The target is Aminotransferase class I/classII large domain-containing protein.

Target sequence: MVPLPVQNAMVAALSDESHVQQQSARYQNRRSILMPALTKSGFTIKHSEAGLYIWCTRNEDCWQSVDWFAALGVLVTPGSFYGDPSFIRIALTARDEQIKSVAERISA

Starting binder: MSESELLRRYLKKVVPAVLRFRRSGSEEDEPIFLDFPDAFLGSDPENDEESFIRIVEEMAKRELQ

Folding the sequences together gives this model.
């Protein structure tokens, strides 16, 4: 099963492979830190889209999920912005140290 | 629900959380914006995220006064 980011990176490789590889590696590392913590907290991953976003749900209203994250000082995007009120969106654009802190906070 | 209503609901949750965690005084307890609504997206995602964080932090400071 080939992830969509891998397919797109193969198409773009002819233009700037070094920069694309460095960015992809950062996002893959952050994803590998966050996804286990999300799963342990009860979230099911719907999509881990090309590069930047994770879509996940805990089978509850997304605003309940937002409240749960906010109680830990973590701010996420409710899926209601995109017509999916049981999901949240999470970006991988935060700094590595912040990603590790989030994983620690939600794993406790 | 309109985008305005979604943003208002979002901000009602976000601003108190920012205030609470900034009051801790610890950098390890800083609020972390793991994502933000597309309503703040412009032409440069890195600038959009920084601008959104700055707006929420300014709103949080005003709530303290």
């Amino acid at each position: 099963m080939v992830p969509l980011p891998v397919q797109n990176a193969m198409v773009a490789a002819l233009s700037d492979e070094s920069h694309v590889q460095q960015q992809s590696a950062r996002y893959q590392n952050r994803r590998s830190i966050l996804m286990p913590a999300l799963t342990k907290s009860g979230f099911t991953i719907k999509h881990s889209e090309a590069g930047l976003y994770i879509w996940c749900t805990r089978n509850e209203d997304c605003w309940q999920s937002v409240d749960w994250f906010a109680a830990l000082g973590v701010l996420v995007t409710p899926g209601s912005f995109y017509g999916d009120p049981s999901f949240i969106r999470i970006a991988l654009t935060a700094r590595d140290e912040q990603i590790k802190s989030v994983a620690e906070r939600i794993s406790a | 629900m309109s985008e305005s209503e979604l943003l208002r609901r979002y901000l009602k949750k976000v601003v108190p959380a920012v205030l609470r965690f900034r009051r801790s005084g610890s950098e390890e307890d800083e609020p972390i914006f793991l994502d933000f609504p597309d309503a703040f997206l412009g032409s440069d995602p890195e600038n959009d995220e920084e601008s959104f964080i700055r707006i929420v932090e300014e709103m949080a400071k005003r709530e303290l006064q």

All structures and binding effects here are computed predictions that only experiments could confirm.

## Candidate 1

Problem: Binder Y10, in the first helix, touches target W63, P78 and F81. Loop residue F36 hydrogen-bonds through its backbone to target T77 and R89; second-helix E49 makes no lasting contact. Is predicted binding gained or reduced with Y10F/F36I/E49K?

Solution: Gained, greatly, and the edits are kept. F10 adds target L75, I36 keeps only the R89 bond, and K49 stays clear. Dropping the hydroxyl may suit this hydrophobic patch, though no edit is tested alone.

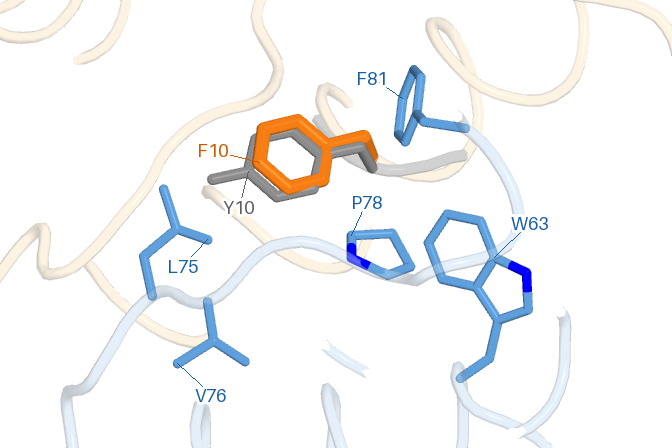
Y10F near target W63, L75, P78 and F81, with the old side chain gray, the new orange and target residues blue. These views use one predicted model apiece and draw its polar contacts as dashes; the text follows the consensus of the predictions, so the two can differ.

## Candidate 2

Problem: Binder F10 occupies that patch, while first-helix F21 touches target L72, G73 and R105. Following F10W/F21I, how does the binder compare with the best design so far?

Solution: It is predicted to bind worse. W10 hydrogen-bonds to target V76's backbone but loses L75, and I21 reaches only G73. Lost packing may outweigh the new bond.

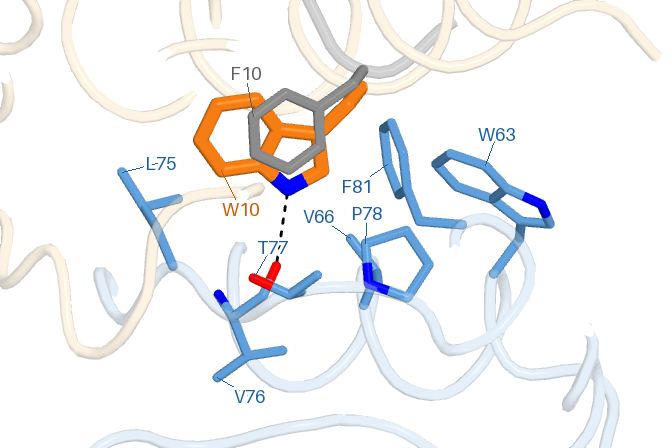
F10W near target W63, L75, V76 and F81.

## Candidate 3

Problem: Binder loop residue I32 forms backbone hydrogen bonds with target G73 and L75 and touches Q98, V102 and R105. F21 also meets G73 and R105. Would F21L/I32P make the binder better?

Solution: Probably not; it looks far worse. No reliable bound structure emerges. Proline lacks a backbone NH and could disrupt the loop's pairing, although F21L may contribute.

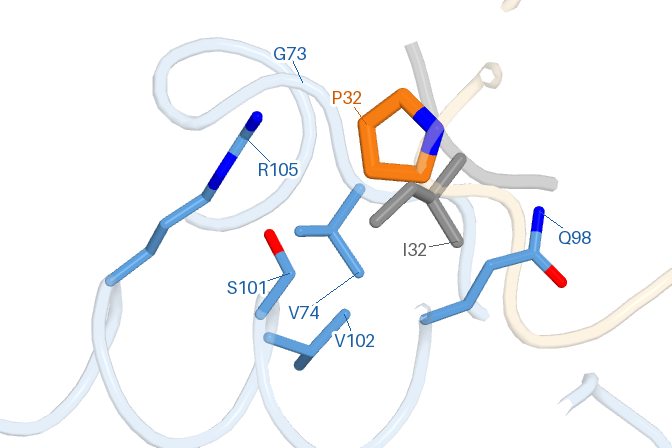
I32P near target G73, Q98, V102 and R105.

## Candidate 4

Problem: In the binder's first helix, R9 rests against target W63 and K13 forms a salt bridge with target D67. What happens to predicted binding with R9E/K13L?

Solution: It probably deteriorates. E9 retains W63, and L13 touches target V66, D67 and A70. Leucine cannot pair with aspartate's charge, a plausible cost.

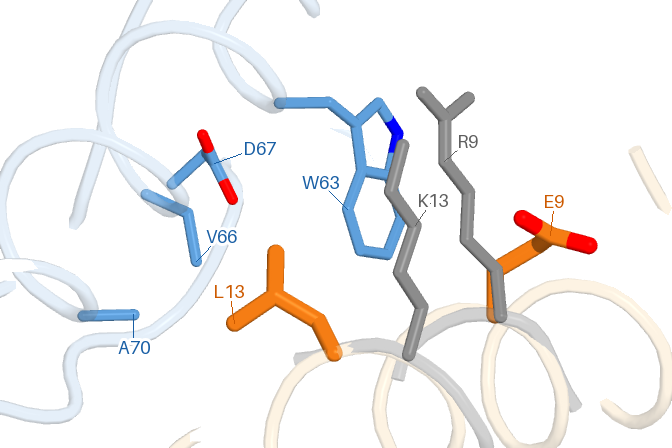
R9E/K13L near target W63, V66, D67 and A70.

## Candidate 5

Problem: Binder R9 touches target W63, and V18, along the same helix, touches target A70, G73, V74 and L75. Is predicted binding gained or reduced with R9E/V18P?

Solution: Reduced, sharply. E9 still meets W63, but P18 has no stable target contact. Proline probably distorts the helix as well as removing valine's packing.

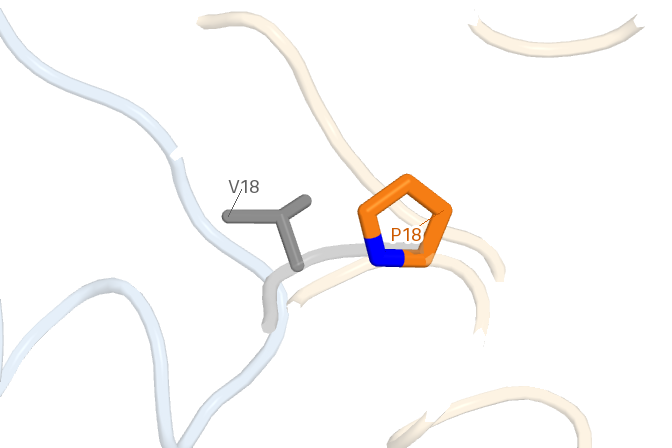
V18P, with the old binder overlaid on the new pose and no target residue close enough to draw.

## Candidate 6

Problem: The backbones of binder loop residues E28 and E30 hydrogen-bond to target R105, and E28's also to S101. Following E28A/E30R, how does the binder compare with the best design so far?

Solution: It is predicted to bind better, so both edits carry forward. The R105 bonds persist, while the S101 bond goes. Removing two negative charges may help electrostatically, but the contacts offer no clear explanation.

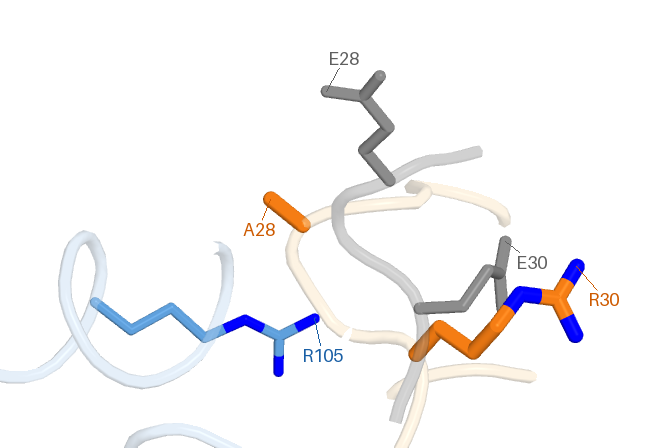
E28A/E30R near target R105, with the old binder overlaid on the new pose.

## Candidate 7

Problem: Binder K13 now lies against target W63 and V66 while pairing with D67. Loop residue F33 touches target L75. Would K13R/F33Q make the binder better?

Solution: Probably not; it looks much worse. R13 keeps the salt bridge without the packing, and Q33 only grazes L75. Polar glutamine is probably a poor partner for leucine, though either edit could be responsible.

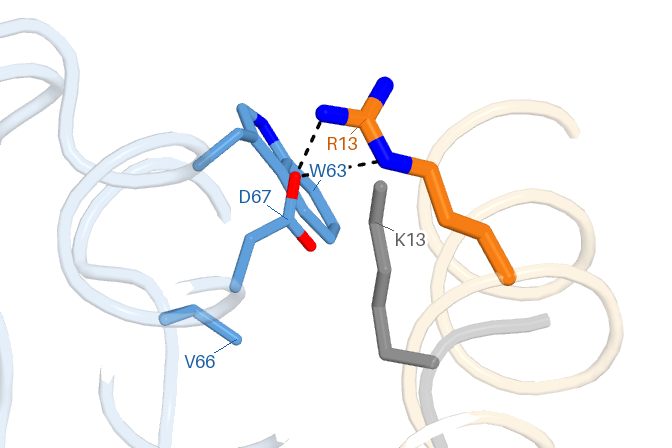
K13R near target W63, V66 and D67.

## Candidate 8

Problem: Binder R30's backbone bonds to target R105. Loop residue D35 hydrogen-bonds to target L75 and T77, forms a salt bridge with R89, and touches I90 and A91. What happens to predicted binding with R30L/D35E?

Solution: It probably deteriorates severely. L30 keeps its bond. E35 retains the salt bridge and reaches target Y53 but loses both hydrogen bonds, suggesting that glutamate is too long here.

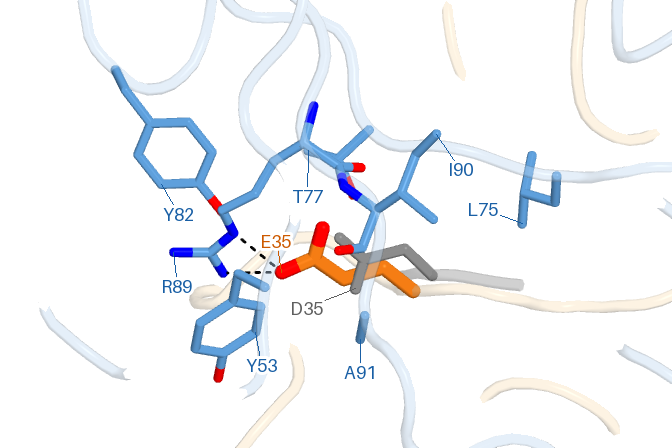
D35E near target Y53, L75, T77 and R89.

## Candidate 9

Problem: Binder L6, in the first helix, touches target S80 and F81, while D35 pairs with target R89. Is predicted binding gained or reduced with L6A/D35N?

Solution: Reduced, greatly. A6 touches only F81. N35 hydrogen-bonds to target L75, T77 and R89 but forms no salt bridge. The missing charge probably matters, and alanine's smaller surface may too.

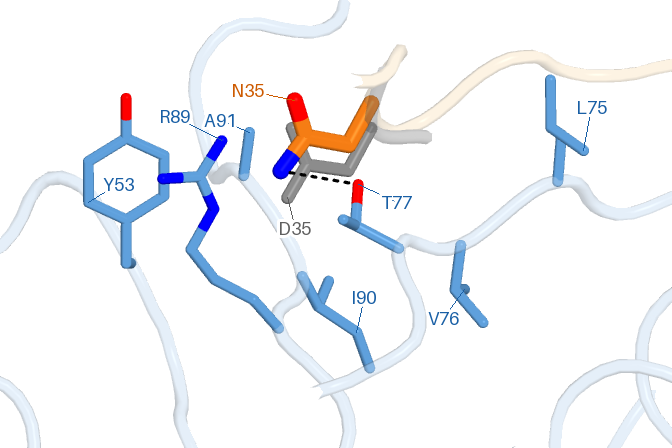
D35N near target L75, T77 and R89.

## Candidate 10

Problem: Binder R20, in the first helix, hydrogen-bonds to target A70's backbone. I32 touches target Q98, V102 and R105, and F33 meets L75. Following R20K/I32M/F33Q, how does the binder compare with the best design so far?

Solution: It is predicted to bind far worse. M32 keeps its contacts and adds target S101, but K20 disengages and Q33 scarcely reaches L75. Those two losses seem the likelier causes.

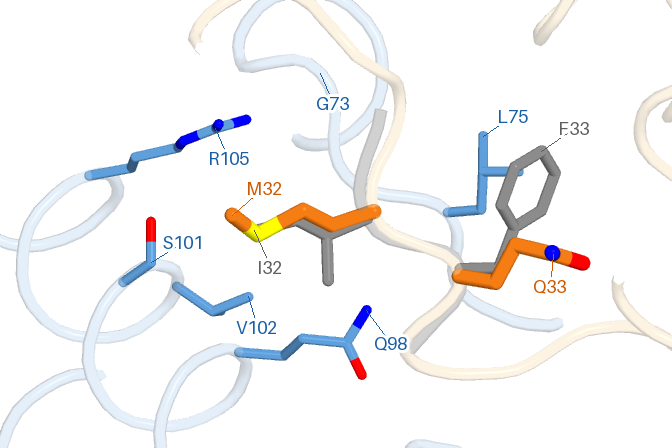
I32M/F33Q near target L75, S101, V102 and R105.

## Candidate 11

Problem: Binder R9 lies against target W63, and I32 against target Q98, V102 and R105. Would R9M/I32V make the binder better?

Solution: Probably not; it looks unchanged, and the edits are dropped. M9 keeps W63. V32 loses R105 but preserves both backbone bonds, so a smaller beta-branched residue seems tolerable.

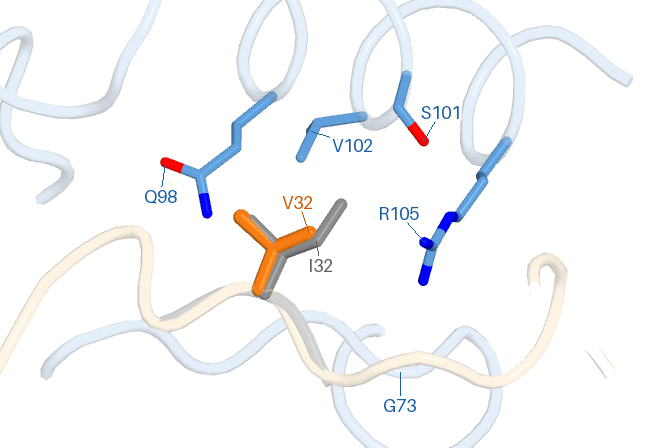
I32V near target G73, Q98, V102 and R105.

## Candidate 12

Problem: Binder L6 and L7 touch target F81, L6 also meets S80, and I32 contacts target Q98, V102 and R105. What happens to predicted binding with L6R/L7I/I32L?

Solution: It probably deteriorates. R6 adds target W63, I7 keeps F81, and L32 trades Q98 for S101. Charge at position 6 or altered branching might fit poorly; the contacts do not settle it.

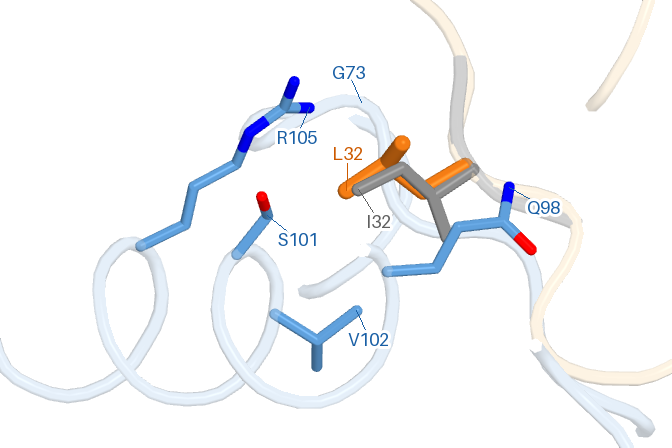
I32L near target Q98, S101, V102 and R105.

## Candidate 13

Problem: Binder A17, in the first helix, just brushes target A70, and F33 rests on target L75. Is predicted binding gained or reduced with A17M/F33Y?

Solution: Gained, and both edits are kept. M17 reaches target A70, G73 and V74, while Y33 retains L75. Methionine plausibly fills space that alanine leaves empty, though tyrosine may share the credit.

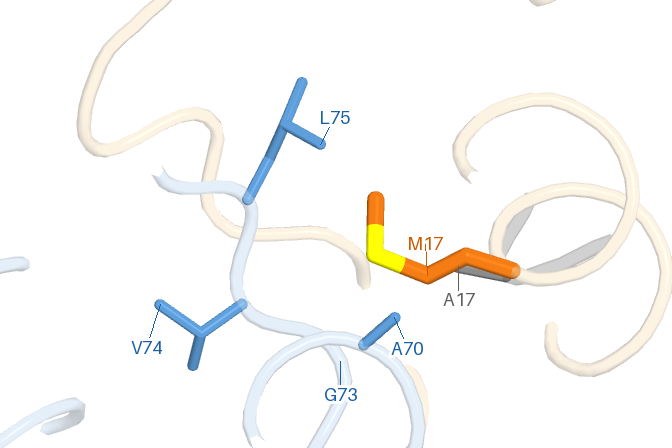
A17M near target A70, G73, V74 and L75.

## Candidate 14

Problem: Binder R9 touches target W63, R20 bonds to the backbones of target A70 and A71, and second-helix F52 touches target L75. Following R9W/R20K/F52Y, how does the binder compare with the best design so far?

Solution: It is predicted to bind much worse. W9 adds target L75, V76 and F81, but binder L6 and L7 lose F81, K20 loses both bonds, and Y52 disengages. Bulky tryptophan may displace the helix, compounding the other losses.

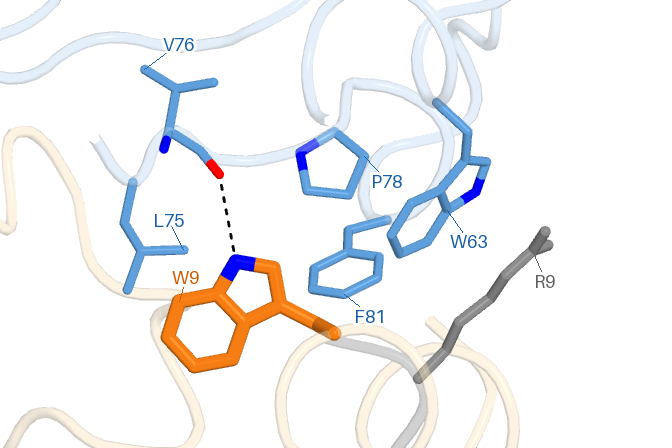
R9W near target W63, L75, V76 and F81, with the old binder overlaid on the new pose.

## Candidate 15

Problem: Binder L6 touches target S80 and F81, R9 touches target W63, and R30's backbone bonds to target R105. Would L6I/R9Q/R30P make the binder better?

Solution: Probably not; it looks far worse. I6 loses S80 and Q9 adds F81. P30 keeps its R105 bond, but binder E27 and A28 lose theirs, suggesting that proline reshapes the loop. The helix edits may also contribute.

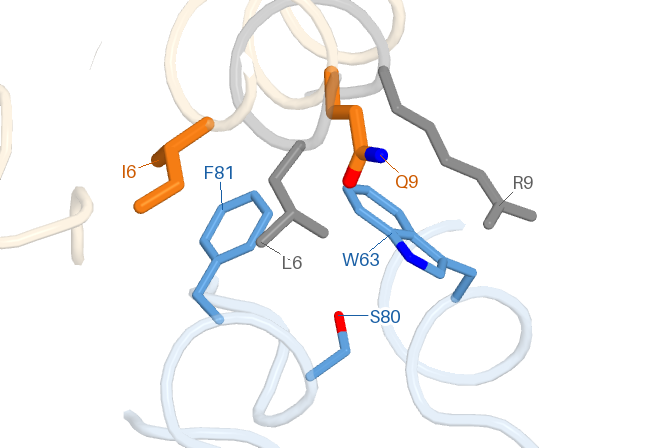
L6I/R9Q near target W63, S80 and F81.

## Candidate 16

Problem: Binder Y33 touches target L75, while second-helix K49 and V56 make no lasting target contact. What happens to predicted binding with Y33F/K49R/V56A?

Solution: It probably deteriorates greatly. F33 keeps L75, and R49 and A56 stay clear. Elsewhere, losses include binder F10's contact with target W63. The edited residues' contacts do not explain the drop; V56A might loosen the binder's own fold.

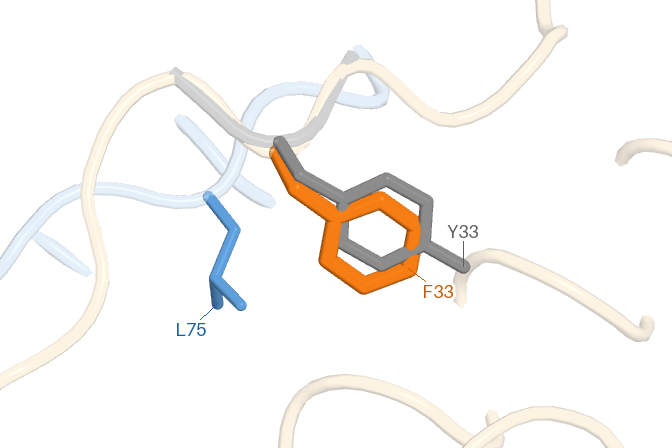
Y33F beside target L75.

## What the predictions favor

The best design overall is candidate 13, carrying Y10F/A17M/E28A/E30R/F33Y/F36I/E49K. It is predicted to bind far better than the starting binder.

Final sequence: MSESELLRRFLKKVVPMVLRFRRSGSEADRPIYLDIPDAFLGSDPENDKESFIRIVEEMAKRELQ

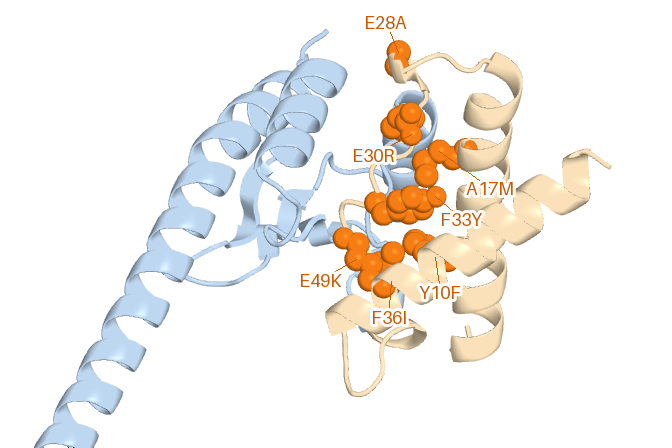
The final complex, with the target pale blue, the binder pale orange and side chains that differ from the start as orange spheres.

The binder's first helix and following loop carry the modelled interface. Because edits come in groups, individual preferences are inferences.

Along the helix, predictions favor leucines at 6 and 7 and phenylalanine at 10 around target F81, with methionine at 17 near target A70. Binder K13 supplies a positive partner for target D67, and R20 reaches the target's backbone.

In the loop, they favor isoleucine or valine at 32, an aromatic ring at 33 against target L75, and intact backbone pairing through I32, L34 and D35. Position 35 appears to need both aspartate's short reach and its charge to engage target T77 and R89. Alanine at 28 with arginine at 30 is preferred over two glutamates.

The predictions argue against proline at binder positions 18, 30 or 32, tryptophan at 9 or 10, lysine at 20, glutamine at 33, and even conservative replacements of D35.